The chemical problem at this site was how to cover a greasy surface edged with charge. The target, 1-phosphofructokinase from Ruminococcus flavefaciens, offered helices rich in alanine, valine and leucine, with acidic and basic side chains and exposed loop backbone close by. A binder had to bury the first kind of surface while accommodating the second.

The target's sequence was: MSIFRTDSILLKPNDRELGEIFGAELTTPEQAAGYAEKLRGMGARNVLLSMAEKGAVLLDENGVLHKCGVCSGTVRNSVGAGDSMVAGFVAGAVNGDYDYALKLGTACGGATVFSDGLAKRPLIDELMKQL

The starting minibinder, 82 residues long, was: QFFEFNEDTSIDEILEFFEEEIEEVAKEKGMSSEELVTLFKRAYEKDPSFVLAFFNIALQFDNPEFFEAFFENLIERVQQSQ

Predicted starting complex, target first:
């Protein structure tokens, strides 16, 4: 019940949570879009599903599907990448440009993965150019 | 005034650095700054990685609208726990 409160701007399940909800693994953008539609039907405002090296999809609160590729870099640390992706989406969504929000979230998550420490603005900006 | 933000930075240092932004958001939400600080400290105890990620990204973007959106989202996530 609480995970579908209407005042939560973004639902971003990880692979474990998707397995628990749907018994499923994401392998294609079409599967991700289908699951995102189901999650929106259950009350989520915006749904972001990451497929790692296969990119990410966002089904926004207006029912519009957005897709984003992946950032390239040297993996250093994956801890907190999902949290940084959510934070970046929130930052990018302030003006309702959900394509930009998905890309900024992807870049923030990527910056975390490619850094030994916390994601920093110069790397985030560099990764945005890839997307 | 230069603030080095890393995994070793305490929640108290983070909240002190963002004191003015917290005050502004608290006013908009009809809360005291102390209530909001308490919420963020409890959120940090429950999920340090999540709170650290949000405040770090807020630090990377110097835009009042971004700070407001970050804090609103963080408040919502803290209040959703059962």

Every structure here was modelled, and each shift in binding was a computed prediction that no experiment checked.

At the outset, the binder's third and fourth helices lay across the target's D83, V86, A87, V90 and A91, while a loop near the binder's N-terminus reached the target's L118. Each design was built on the best one so far, the template, and compared with it.

The first design carried E7Y in that binder loop, and predicted affinity rose. The glutamate had only grazed the target's D116 and G117. The tyrosine lay against the target's L118 and hydrogen-bonded to the backbone of V79. A ring with a polar tip plausibly suited this mix of hydrocarbon and exposed backbone, and the design became the template.

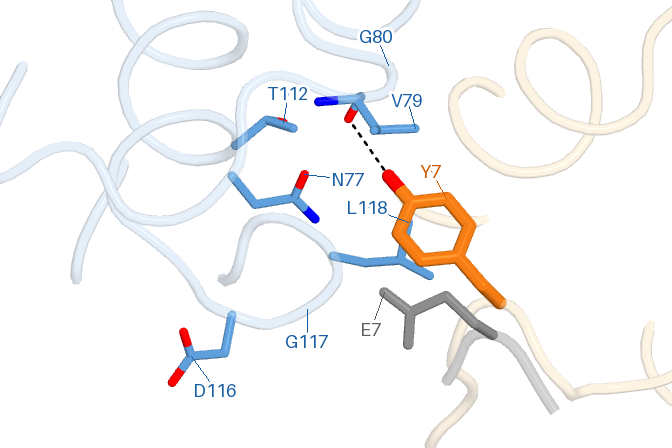
E7Y near the target's V79, D116, G117 and L118, with the old side chain gray, the new one orange and target residues blue. Dashes in these pictures mark polar contacts in a single prediction; some don't hold up in repeat predictions, and the text doesn't count them.

Next came Y7H, A53G and R77E, a combination predicted to weaken binding. Histidine lost the tyrosine's hold on the target's V79 and L118, glycine in helix 3 gave up contact with the target's D83, and the new glutamate in helix 4 only brushed the target's S8. Glycine also tends to destabilize helices, but the blame could not be apportioned.

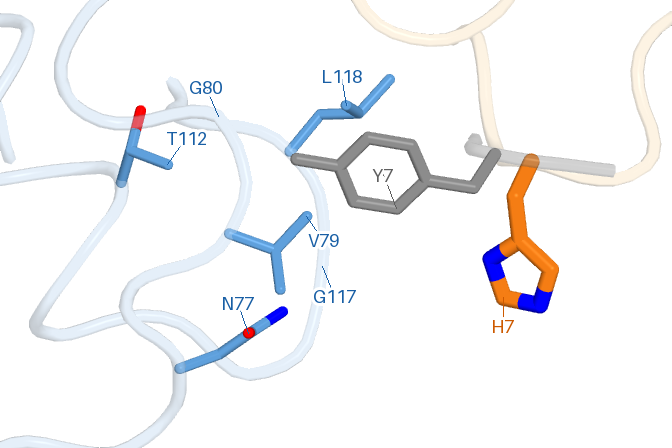
Y7H, shown with the target's V79, G117 and L118.

With D47K and A53I, predicted affinity held level. Lysine removed a binder negative charge from beside the target's D83 but found no partner. Isoleucine extended the alanine's contact with D83 to the target's G80 and S84. Both looked helpful chemically, yet the pair brought no net gain, and the template stayed.

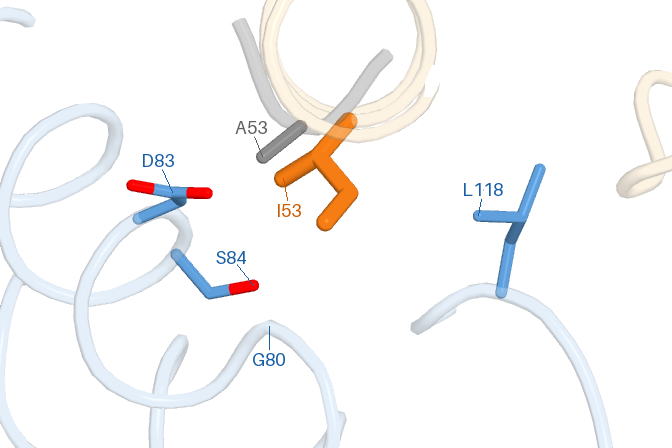
A53I beside the target's G80, D83 and S84.

The predicted effect of F54T, I57N and E76D was negative. In helix 3, the binder's F54 had covered the target's V86, A87 and V90, whereas threonine scarcely reached A87. Asparagine kept the isoleucine's contact with A87 but lost the target's C108, and the aspartate in helix 4 only skimmed the target's D7. Putting small polar groups on a nonpolar surface was the likeliest cost.

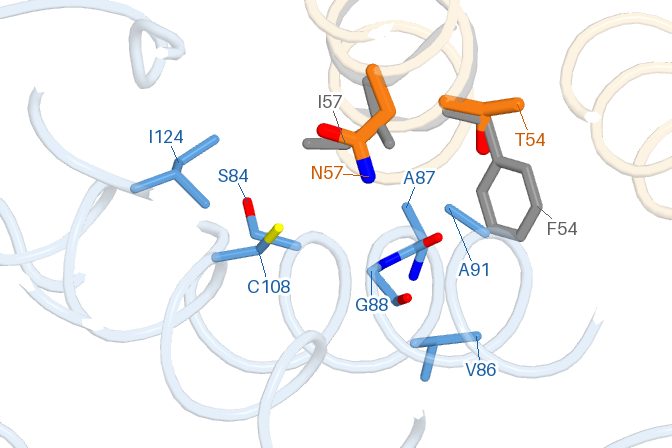
I57N and F54T, with the target's V86, A87 and C108.

A design with N6S and F54L was predicted to bind about as tightly as the template. Loop position 6 remained at the fringe of the target's L118. Leucine retained only the target's A87, but the binder's F50 picked up V86, perhaps compensating. An aromatic ring at 54 therefore seemed dispensable, although these substitutions were not kept.

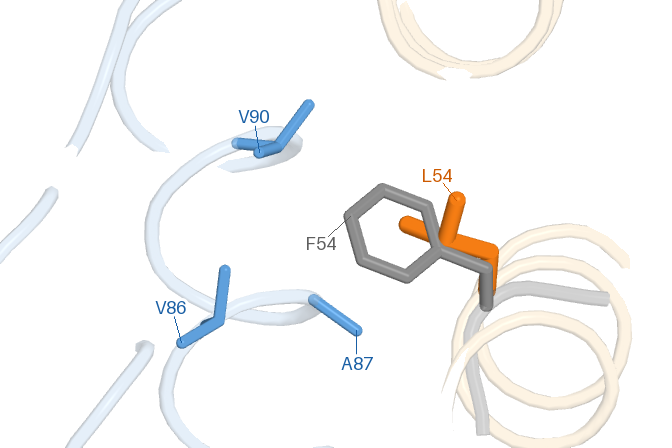
F54L facing the target's V86, A87 and V90.

E76K, on its own, was predicted to weaken binding. The glutamate had sat near the like-charged D7 of the target, and lysine rested against D7 without forming a salt bridge. Meanwhile the binder's F5 slipped off the target's L118. Reversing the charge should have relieved repulsion, so the local contacts did not explain the result.

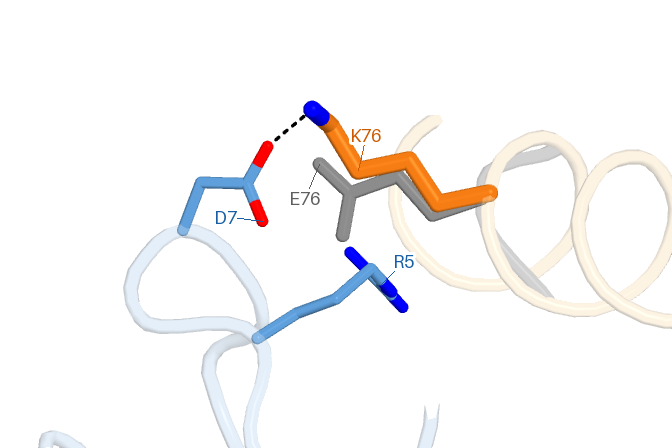
E76K near the target's R5 and D7, with the old binder laid onto the new pose.

When N56T and Q80A were made together, predicted affinity fell sharply. Threonine in helix 3 still touched the target's L118 but lost the asparagine's hydrogen bond to the backbone of A119. Alanine, near the end of helix 4, gave up a hydrogen bond to the target's T6 and lay against R5. Binder contacts with the target's L118, from F5, and I124, from F61, also disappeared. Either substitution might have been responsible.

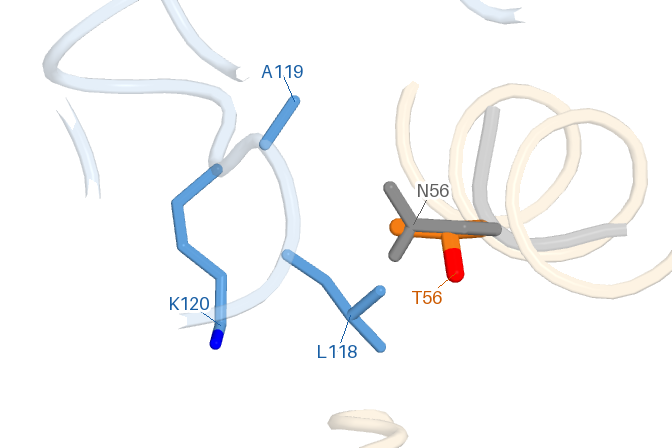
N56T alongside the target's L118, A119 and K120.

The pair F5M and E76M was predicted to strengthen binding. Methionine 5 touched the target's L118, as phenylalanine had, and its backbone hydrogen-bonded to the target's K120, a bond also seen in the starting design. Methionine 76 put a neutral, flexible chain against the target's D7 in place of a repelling charge. Neither could be credited alone, and both entered the template.

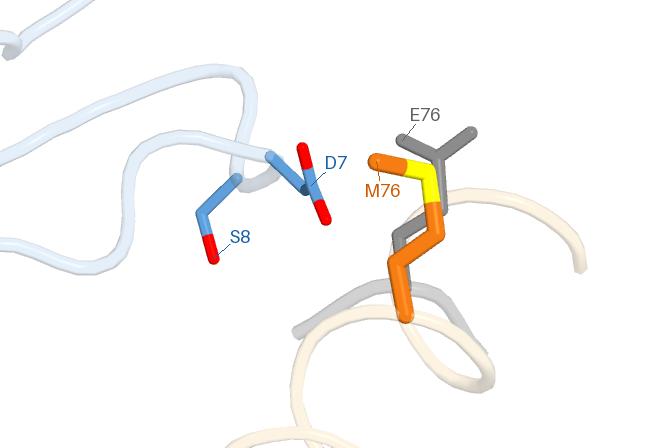
E76M next to the target's D7 and S8.

Q60Y, F61Y and M76Q gave a design predicted to bind more weakly. In helix 3, tyrosine 60 stayed against the target's K120 and R121 but lost the glutamine's hydrogen bond to the R121 backbone. Tyrosine 61 kept the target's L104 and gained A91, while leaving R121 and I124. Glutamine 76 moved from the target's D7 to hydrogen-bond with S8, which evidently did not offset the losses.

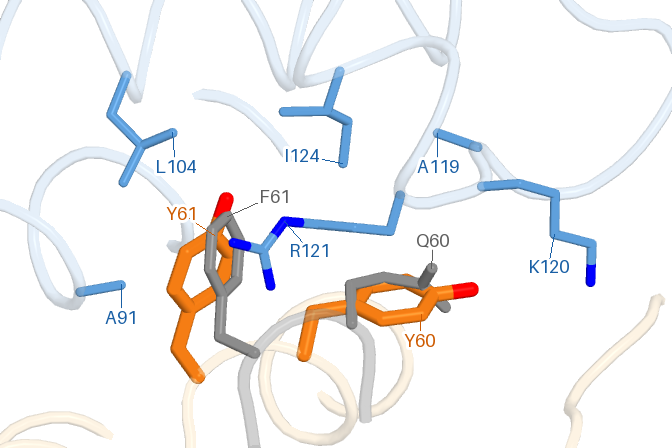
Q60Y and F61Y among the target's L104, K120, R121 and I124.

Q80A alone left predicted affinity essentially unchanged and was not adopted. The glutamine had touched the target's R5 and hydrogen-bonded to S8; alanine simply rested on T6. This pointed to N56T, and its lost hydrogen bond, as the probable source of the earlier large drop, though the template had changed in between.

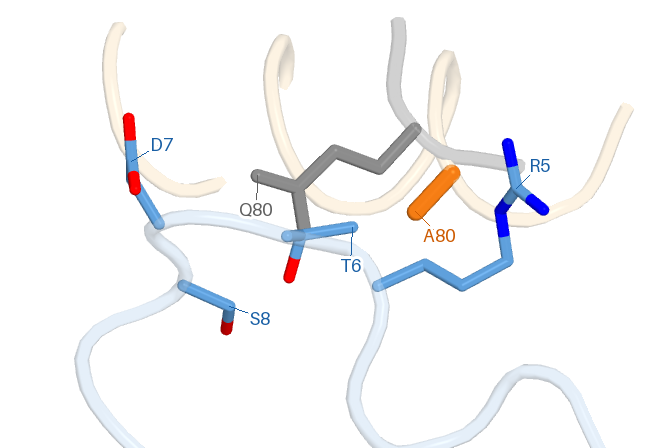
Q80A with the target's R5, T6 and S8.

For F54I, E65W and M76T, the predicted effect was negative. Isoleucine reached only the target's A87, tryptophan in helix 4 lost the glutamate's faint contact with the target's V94 and N95, and threonine hardly met the target's D7 and S8. The binder's F70 also came off the target's A91. Since leucine at 54 had been tolerated with similarly reduced contact, that shrinkage alone was an insufficient explanation.

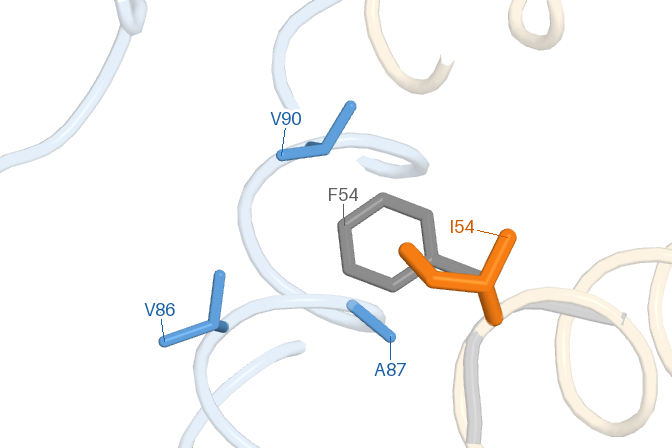
F54I opposite the target's V86, A87 and V90.

F66L, in helix 4, made no appreciable difference to predicted binding. Phenylalanine had touched the target's V94, and leucine touched both V94 and A91. Either hydrophobic shape apparently served this patch, and the template kept its phenylalanine.

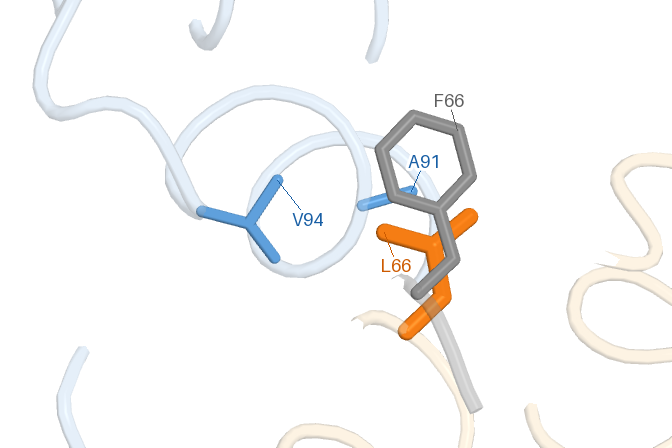
F66L by the target's A91 and V94.

The predicted effect of R77K with Q80A was neutral as well. Lysine lost the arginine's hydrogen bond to the backbone of the target's L10. Alanine lost the bond to the target's S8, although its own backbone bonded to R5. These polar links at the rim seemed expendable, perhaps because water could replace them.

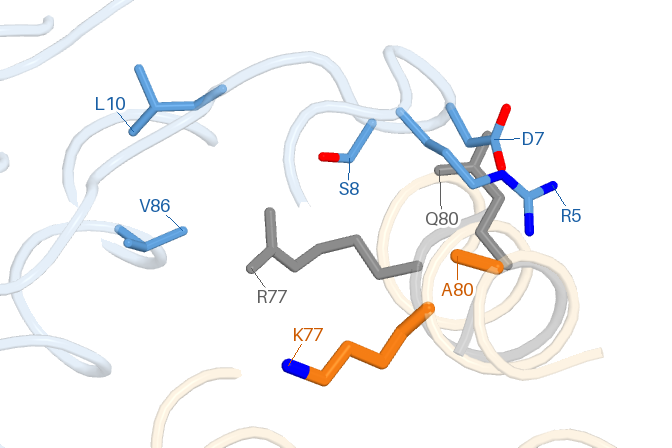
Q80A and R77K near the target's R5, S8 and L10.

Predicted affinity fell with S49H and Q80W. The serine in helix 3 had hydrogen-bonded to the target's D83, whereas histidine lay against V79. Tryptophan left the target's R5 and S8 for S2 and I3, and the binder's F70 lost the target's V90. A small hydroxyl probably suited the aspartate better, but the bulky tryptophan could equally have been the cause.

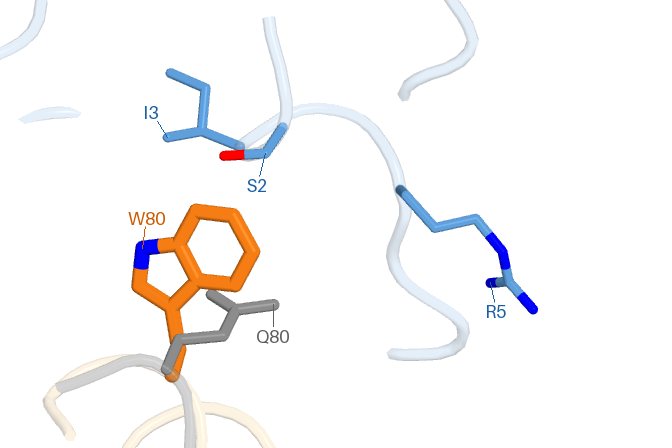
Q80W with the target's S2, I3 and R5, the old binder laid onto the new pose.

Combining Y7H with N73W left predicted affinity about where it was. Tyrosine, which in this template hydrogen-bonded to the target's N77 and touched G117 and L118, gave way to a histidine that only skirted them. Tryptophan in helix 4 added the target's V86 to the asparagine's contacts with I9 and V90. A gain may have cancelled a loss, or both may have mattered little; neither was retained.

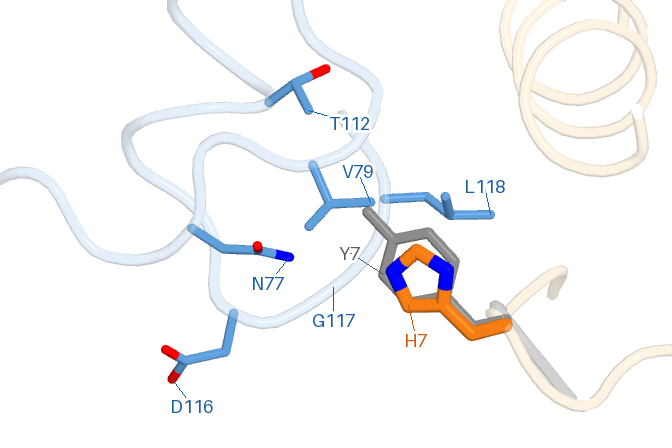
Y7H near the target's N77, G117 and L118.

F61Y by itself was predicted neither to strengthen nor to weaken binding, so the template stood. Tyrosine kept the target's L104 and R121 and lost I124. The added hydroxyl was thus tolerable, suggesting that Q60Y or M76Q had mattered more in the earlier triple substitution.

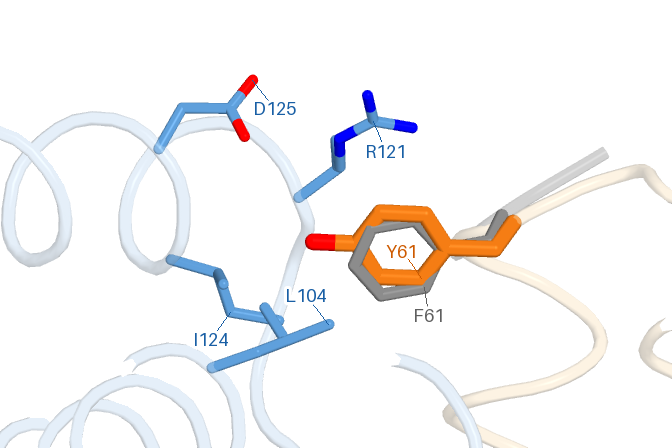
F61Y beside the target's L104, R121 and I124.

With the single substitution F54K, the binder was predicted to bind more weakly. Lysine abandoned the target's V86, A87 and V90 and lay against D83, while the binder's S49 and A53 lost their contacts with that aspartate. Even with an opposite charge nearby, this position seemed to need a nonpolar side chain to cover the helix face.

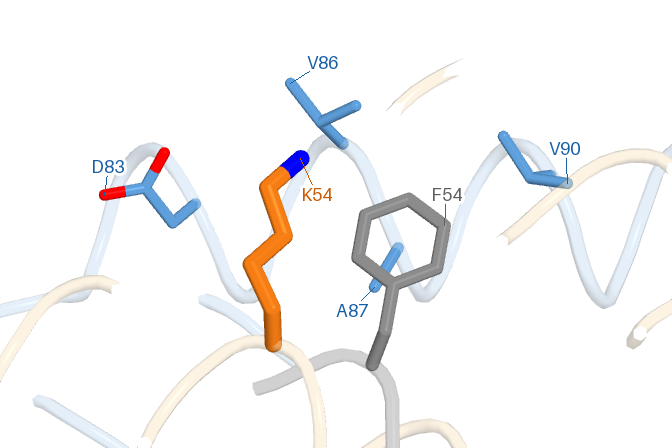
F54K with the target's D83, V86, A87 and V90.

A43S, Q60E and F70L together were predicted to strengthen binding. Position 43, in helix 2, stayed clear of the target before and after. Glutamate 60 preserved the glutamine's contacts and hydrogen bonds with the target's R121 and added a salt bridge to K120. Leucine 70 covered the target's A87, V90 and A91 just as phenylalanine had, and the binder's F66 gained the target's L104. The salt bridge was an attractive explanation, though it was never isolated, and all three substitutions were kept.

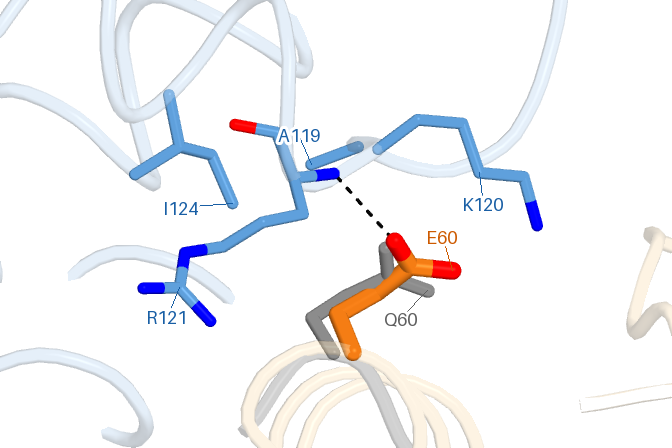
Q60E alongside the target's K120 and R121.

That design was the best overall. It carried F5M, E7Y, A43S, Q60E, F70L and E76M, had a confidently modelled interface, and was predicted to bind far more tightly than the starting minibinder.

Its sequence was: QFFEMNYDTSIDEILEFFEEEIEEVAKEKGMSSEELVTLFKRSYEKDPSFVLAFFNIALEFDNPEFFEALFENLIMRVQQSQ

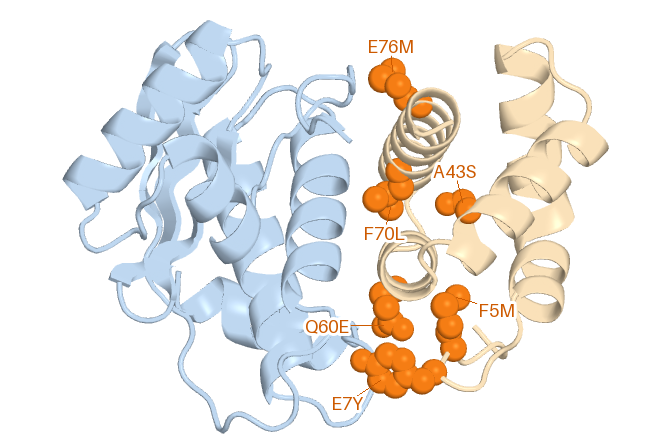
The final complex, with the target pale blue, the binder pale orange and side chains that differ from the start as orange spheres.

So what did this target want? The predictions favored a hydrophobic center, with binder positions 54, 57, 61, 66 and 70 covering the target's surface from V86 to V94, along with L104, C108 and I124. Leucine was acceptable at 54, 66 and 70, and tyrosine at 61. In the binder's loop, tyrosine at 7 was favored over glutamate, joining methionine at 5 against the target's L118.

Around that center, the favored design held well-matched polar groups: serine at 49 for the target's D83, asparagine at 56 for the backbone of A119, and glutamate at 60 for K120 and R121. It placed a neutral methionine at 76 beside the target's D7, while the hydrogen bonds from binder positions 77 and 80 appeared optional. The predictions argued most directly against lysine at 54 or 76 and, by inference from combined substitutions, against shortening the side chain at 56 or putting small polar residues into the hydrophobic center.